Reshaping a minibinder for a phosphopantetheine-binding protein

The starting design is a 64-residue minibinder that lays two helices against a phosphopantetheine-binding protein from Haliscomenobacter.

Target sequence: MAKKSKWTAEDRIIELIAWELNIPSSRINPHTDLVDDLYLDSVDKDLLIAKLESQFGVFLNQEQAAKIDTVRDASYFLQQNAA

Starting design: MTAKEHARNAFNRVYNSIEKNYERWAAEAAASGDGDAARSVDERYERNLARLFKFYREQLKKFQ

Modelled complex:
């Protein structure tokens, strides 16, 4: 197995979330649930997603945004629309 | 999409979510008959709008 780890959209999203919430990035991993694990209410989550969209220069529609529960979900949708 | 257009679209999306939450919470408070709950719902709504407007103003400052 020759794949190497590199800075990905997922890595950038983790750092951005840590910065926005003023928490250590070590508290965040791809399985982290934005609401349940970071104690965000639905508005906190919506605003966080909007800030991430701004950083990636993309806009998710309502259906896509509604599917984001974890960091990995955010990475998936933001990565797909940023490329 | 420009950053200005994104800010506008994000504002609308989040505003809709805030309105839907308020609608639901206000109905629950009304059904409970608890005036303190109704006041709490109104206060949360106002705070959520303030958070949204702060977000929007911050996005718009990127154009000045």
């Amino acid at each position: 197995m020759a794949k190497k780890s590199k800075w990905t959209a997922e890595d950038r999203i983790i750092e951005l979330i840590a910065w926005e919430l003023n928490i250590p990035s070590s508290r965040i991993n791809p399985h982290t649930d934005l609401v349940d694990d970071l104690y965000l209410d639905s508005v906190d989550k919506d605003l966080l997603i909007a800030k991430l969209e701004s950083q990636f220069g993309v806009f998710l529609n309502q259906e896509q945004a509604a599917k984001i529960d974890t960091v990995r979900d955010a990475s998936y949708f933001l990565q797909q629309n940023a490329a | 999409m420009t950053a200005k257009e994104h800010a506008r679209n994000a504002f609308n999306r989040v505003y809709n979510s805030i309105e839907k939450n308020y609608e639901r919470w206000a109905a629950e408070a009304a059904a409970s008959g608890d005036g303190d709950a109704a006041r709490s719902v109104d206060e949360r709504y106002e705070r959520n709008l303030a958070r949204l407007f702060k977000f929007y103003r911050e996005q718009l400052k990127k154009f000045q």

The binder's first helix runs from the target's F59, past E53 and D46, to S42. Its second helix covers the target's V43, L47 and A50, with binder R51 reaching the acidic D41 and D44. All structures and outcomes here are computed, and none were measured. Each step mutates the best design so far and is compared with it.

Q: What is the expected binding outcome of R13Q+L52V? Binder R13 forms a salt bridge with target E53 and hydrogen-bonds to the target's L60 backbone, while binder L52 only grazes target L47.

A: Probably unchanged binding, so neither mutation is kept. Q13 gives up the arginine's contacts and V52 has no steady partner. Binder H6 gains a hydrogen bond to target E53, which may compensate.

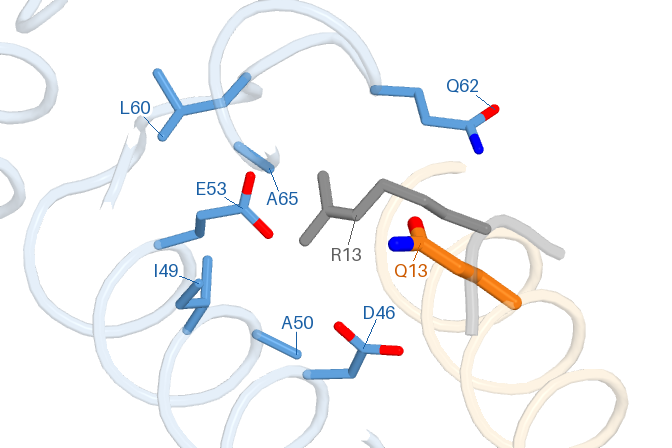
R13Q near target D46, E53 and L60, with the old side chain gray, the new one orange and target residues blue. Throughout, dashed lines are the polar contacts of just the one model drawn; a bond that most other predictions lack is treated as absent in the text.

Q: How does N9L compare with the best design so far? Binder N9 rests against target F59.

A: It is predicted to bind far better, and is carried forward. L9 sits on the same ring, and binder R13 now touches it too. Leucine likely suits this greasy surface better than a polar amide that prefers water.

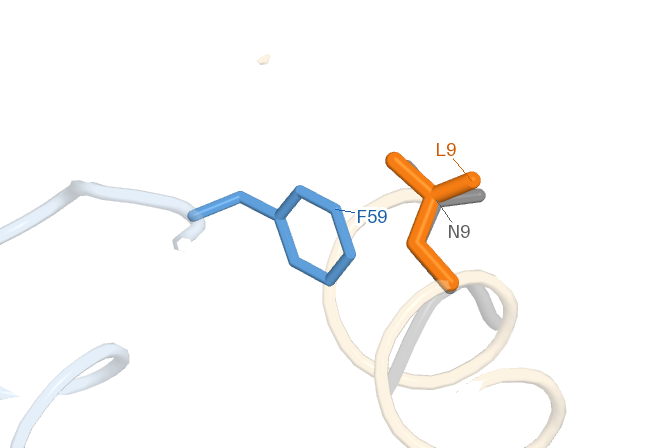
N9L beside target F59.

Q: How's binding affected by A10T+N21A? Binder A10 skims target A50 and F59, and binder N21 hydrogen-bonds to target S42.

A: It isn't, really, in the prediction, and the pair is left behind. T10 settles against target A50, while A21 loses the hydrogen bond. The gain and loss may cancel.

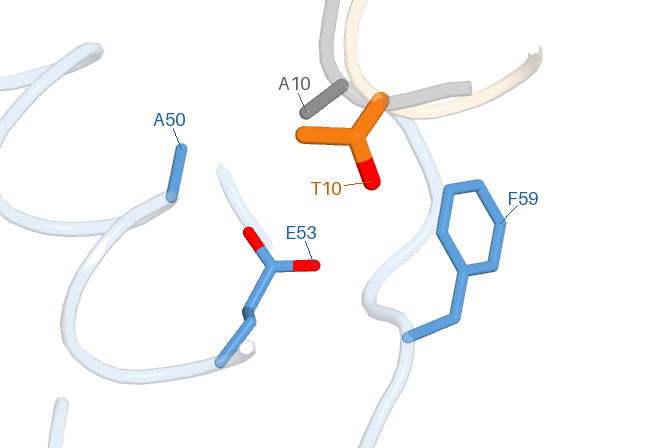
A10T beside target A50, E53 and F59.

Q: Is H6E likely to harm binding? Binder H6 lies against target A50, E53, S54 and F59, hydrogen-bonding to E53 and the V58 backbone.

A: Yes, predicted binding is weaker, and H6 stays. E6 keeps only the contact with target F59. A likely reason is that its negative charge sits poorly near the target's acidic E53.

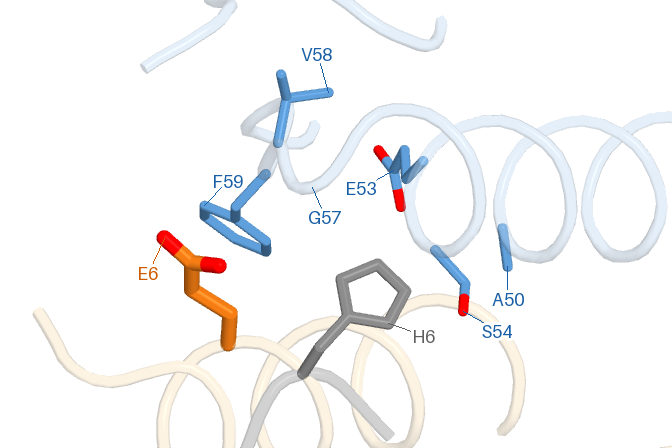
H6E beside target E53, S54, V58 and F59.

Q: What should we expect from K20R+N21A+K54E? On the binder, K20 brushes target Q62, N21 bonds to target S42, and K54 has no steady partner.

A: Probably unchanged binding, so none is retained. R20 and E54 remain peripheral. A21 again drops the bond to target S42, while binder S17 gains one to target D46, perhaps offsetting it.

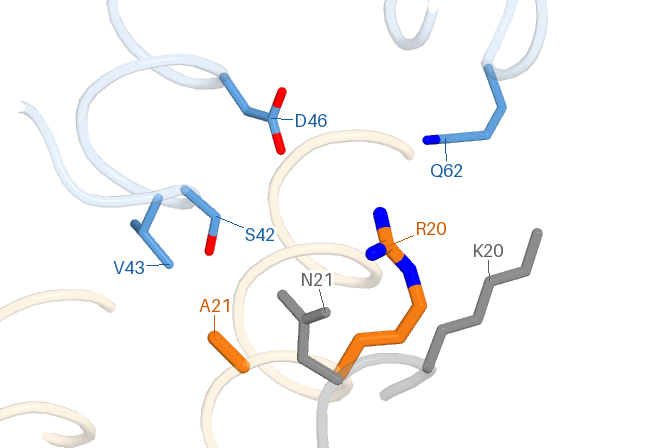
N21A and K20R near target S42, V43, D46 and Q62.

Q: How does H6Q+A10T+N12L measure up? Binder H6 spans target A50 to F59 and bonds to E53, binder A10 hardly reaches the target, and binder N12 has no steady contact.

A: It outperforms the best design so far in predicted binding, and all three are kept. Q6 touches only target F59, T10 takes over packing on target A50 and bonding to E53, and L12 stays off the interface. Threonine's methyl and hydroxyl plausibly suit that mixed patch, though no mutation can be credited alone. Q6 sheds the same contacts as E6 did, hinting that charge was the trouble there.

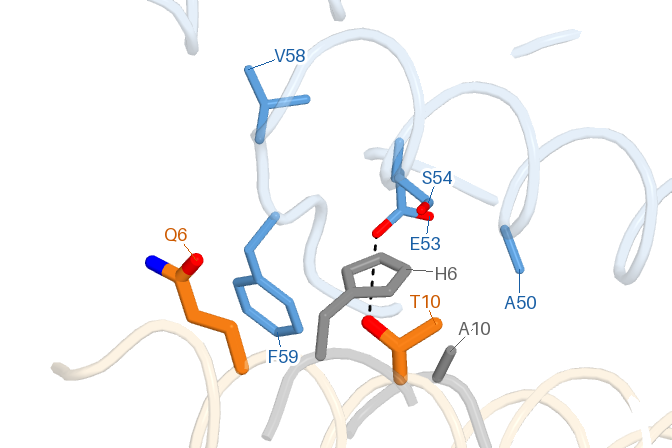
H6Q and A10T beside target A50, E53 and F59.

Q: How's binding affected by L9I+R24K+Q59M? Binder L9 leans on target F59, binder R24 grazes target S42, and binder Q59 hydrogen-bonds to target S54.

A: Very negatively, by prediction, and the set is dropped. I9 still meets target F59, K24 has no steady contact, and M59 touches target S54 without a hydrogen bond. That lost bond or isoleucine's poorer fit in a helix could contribute, but the effects cannot be separated.

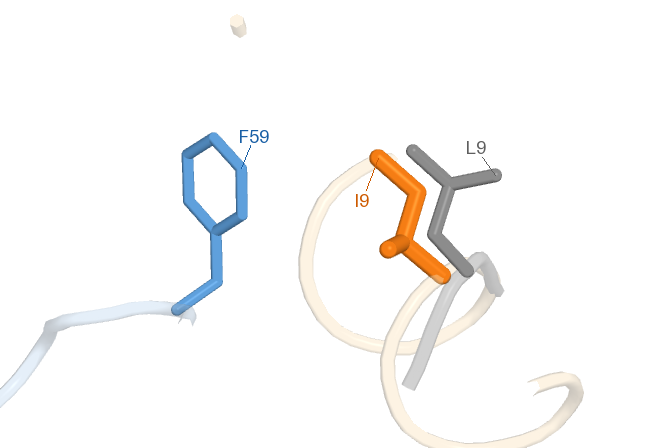
L9I beside target F59.

Q: Is R24E+D36A likely to be harmful? Binder R24 only just reaches target S42, and binder D36 has no steady target contact.

A: Yes, it is predicted to be very harmful, and is discarded. Neither new residue engages the target, and the contacts of binder T10 with target E53 and binder W25 with target D41 disappear. Reversing a charge near the target's acidic D41 may be responsible, although D36A could also matter.

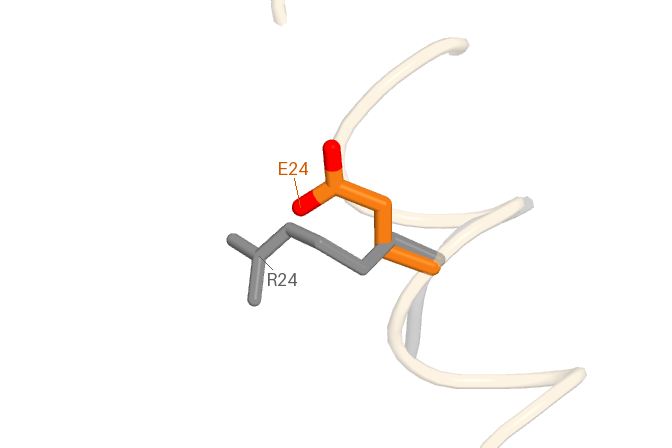
R24E, with the old binder laid onto the new pose and no target residue close enough to draw.

Q: What is the expected outcome of S17T? Binder S17 sits against target D46 and hydrogen-bonds to it.

A: Probably much diminished binding, so S17 stays. T17 keeps the bond and also touches target S42 and V43, but binder W25 leaves target D41 and V43. The added methyl may nudge its neighbors in this design, though the contacts don't explain so large a drop.

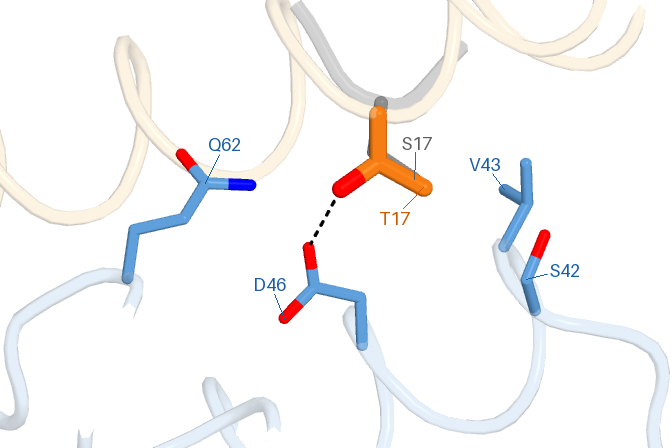
S17T beside target S42, V43 and D46.

Q: How does L9Y+T10D compare? Binder L9 covers target F59, and binder T10 touches target A50 and bonds to E53.

A: It falls far short in predicted binding and is rejected. The model cannot place the binder with confidence, so there are no new contacts to read. Aspartate could repel target E53, and tyrosine could be too bulky beside target F59.

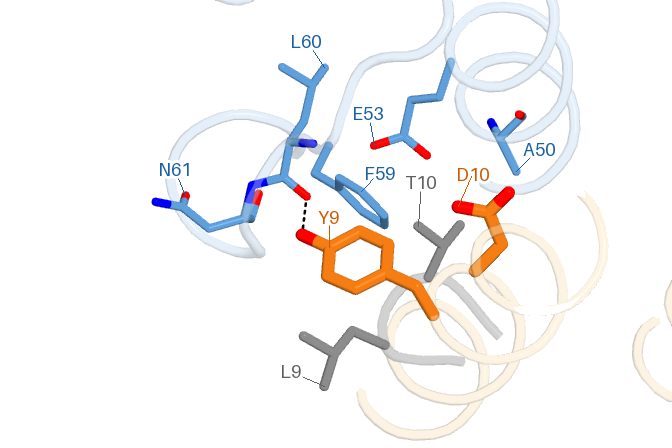
T10D and L9Y near target A50, E53 and F59.

Q: How's binding affected by R51E? Binder R51 makes a salt bridge with target D44 and rests on target L47.

A: Negatively, the prediction says, and the arginine stays. E51 still touches target L47 and pairs with the target's K51, but the bridge to D44 goes, as does binder T10's bond to target E53. A positive charge seems the better match beside the target's acidic residues.

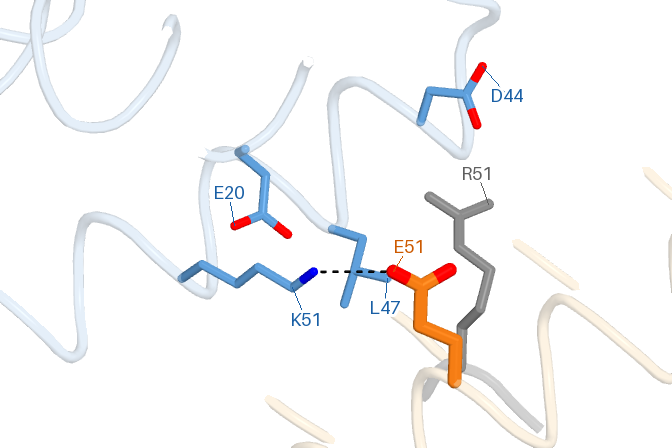
R51E among target E20, D44, L47 and K51.

Q: Is L9M+R13Q likely to hurt? Binder L9 lies on target F59, while binder R13 links to target E53 and the L60 backbone and touches Q62 and A65.

A: Yes, predicted binding is far worse, and both are dropped. No reliable bound arrangement emerges. R13Q was tolerated earlier, when binder H6 could bond to target E53, so the cause may be the absence of that backup, the flexible methionine, or both.

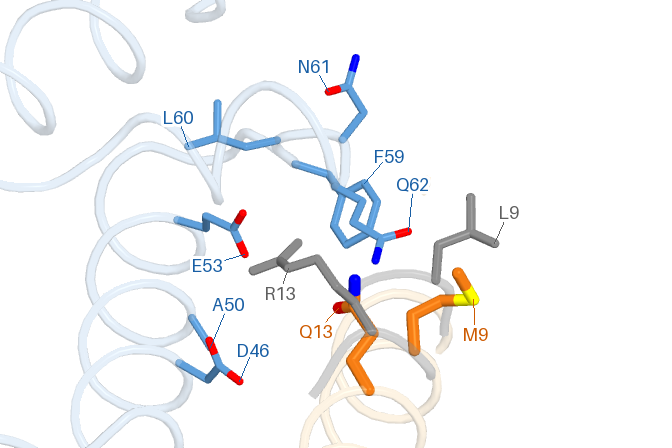
R13Q and L9M near target E53, F59, L60 and Q62.

Q: What is the expected outcome of N21A+Q59E? Binder N21 now rests on target V43, and binder Q59 bonds to target S54.

A: Probably improved binding, and both are carried forward. A21 scarcely touches the target, E59 keeps the bond to target S54, and binder R24 gains one to target S42. Alanine may make room for that arginine, and glutamate may be a stronger acceptor. N21A appeared in neutral combinations before, so the credit is uncertain.

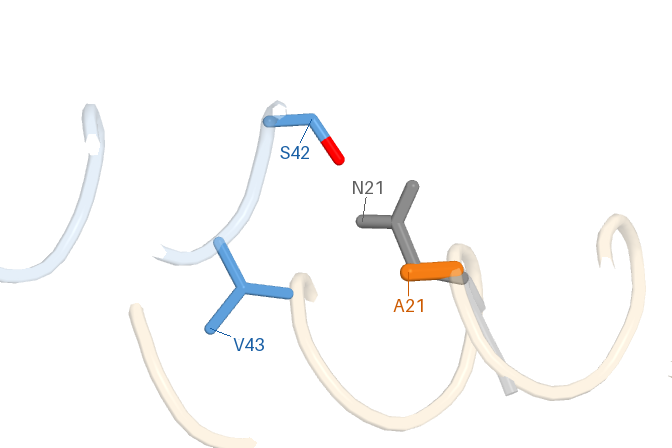
N21A beside target S42 and V43.

Q: How does K54E compare with the best design so far? Binder K54 has no steady target contact.

A: It matches it closely in predicted binding and is not kept. Binder E54 finds no partner either, which probably explains why reversing this charge matters so little.

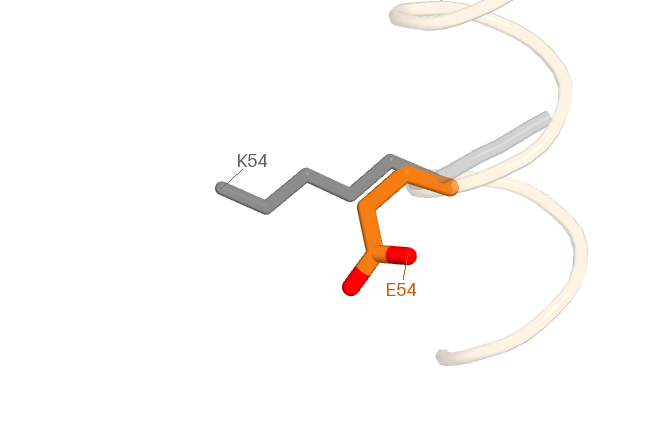
K54E, with no target residue close enough to draw.

Q: How's binding affected by S40A? Binder S40, on the second helix, makes no lasting contact with the target.

A: Hardly at all, by prediction, and S40 stays. A40 is also off the interface, so the missing hydroxyl apparently costs nothing.

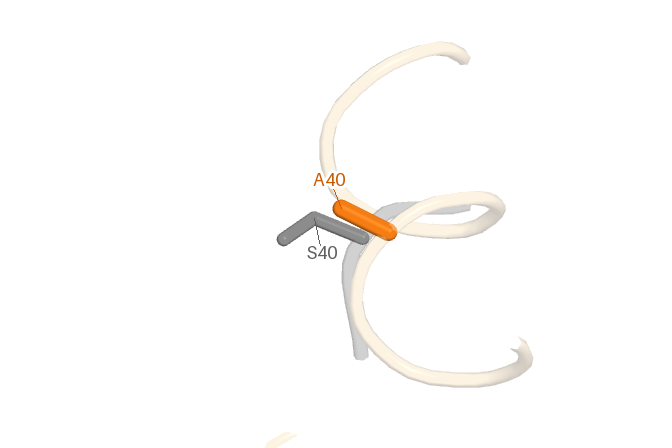
S40A, with no target residue near enough to show.

Q: Is T10N+R24N likely to be harmful? Binder T10 touches target A50 and bonds to E53, and binder R24 bonds to target S42.

A: Yes, the predicted loss is large, and neither is retained. N10 only skims its patch, and N24 has no steady contact. Asparagine lacks threonine's methyl and arginine's reach, likely loosening the first helix at separate points.

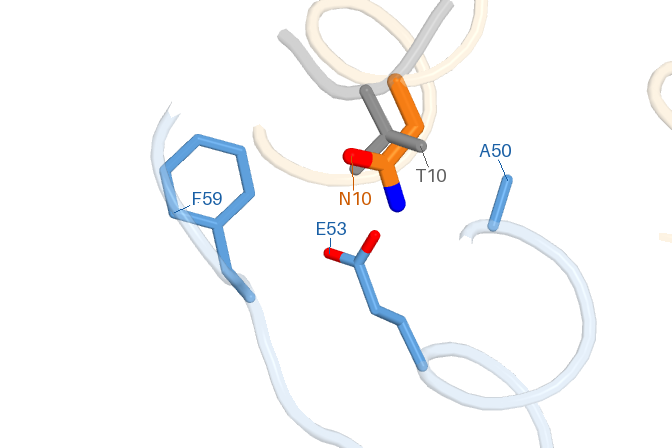
T10N beside target A50, E53 and F59.

Q: What is the expected outcome of S17T+Y56H? Binder S17 touches and bonds to target D46, and binder Y56 has no steady target contact.

A: Probably improved binding, and both are kept. T17 holds the bond and adds contact with target V43, binder R13 gains a salt bridge to target D46, and H56 stays off the interface. S17T alone fared far worse despite similar new contacts. The smaller A21 nearby may now accommodate it, but Y56H or the inherited Q59E could equally be the difference.

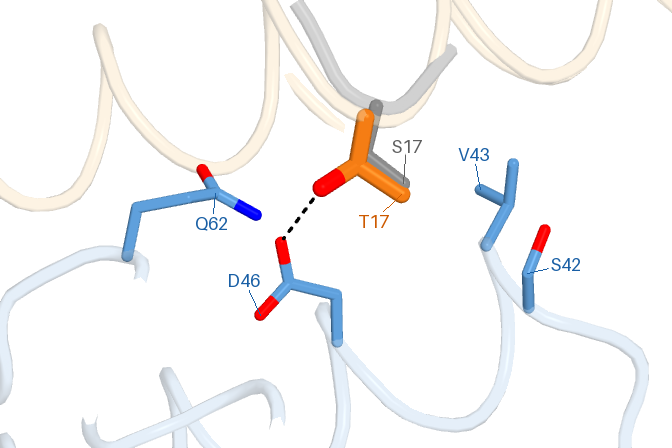
S17T near target S42, V43, D46 and Q62.

The overall best design carries H6Q+N9L+A10T+N12L+S17T+N21A+Y56H+Q59E. It has a confidently modelled interface and is predicted to bind far better than the start.

Final design: MTAKEQARLTFLRVYNTIEKAYERWAAEAAASGDGDAARSVDERYERNLARLFKFHREELKKFQ

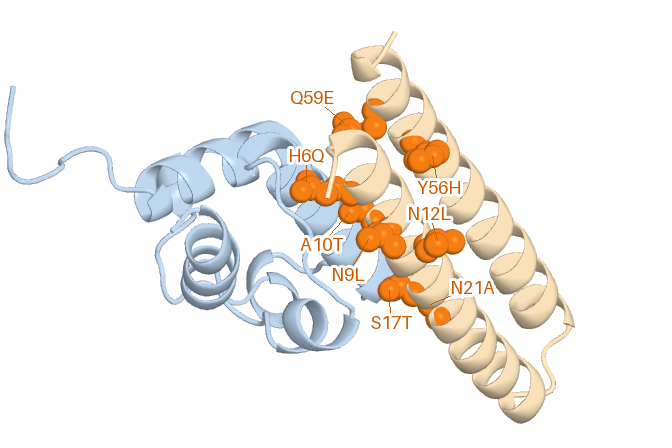
The whole final complex, with the target pale blue, the binder pale orange and side chains that differ from the start as orange spheres.

For this target, the predictions favor hydrophobic packing edged by hydrogen bonds and positive charges. Leucine at binder position 9, against target F59, is the clearest single gain. Binder V14, I18 and F55 cover the target's L47, V43 and A50, and T10 fits between target A50 and E53. Arginines at binder positions 13, 24 and 51 meet target D46 and E53, S42, and D44, respectively. Binder position 59 appears to want a hydrogen-bonding partner for target S54, and position 17 a small hydroxyl side chain for target D46, with threonine favored only in some surroundings.

The predictions argue against glutamate at binder positions 6 and 51. Less directly, since other mutations came along, they disfavor replacing L9 or R24, or putting aspartate or asparagine at position 10. Binder positions 40 and 54, away from the interface, tolerate the changes tried.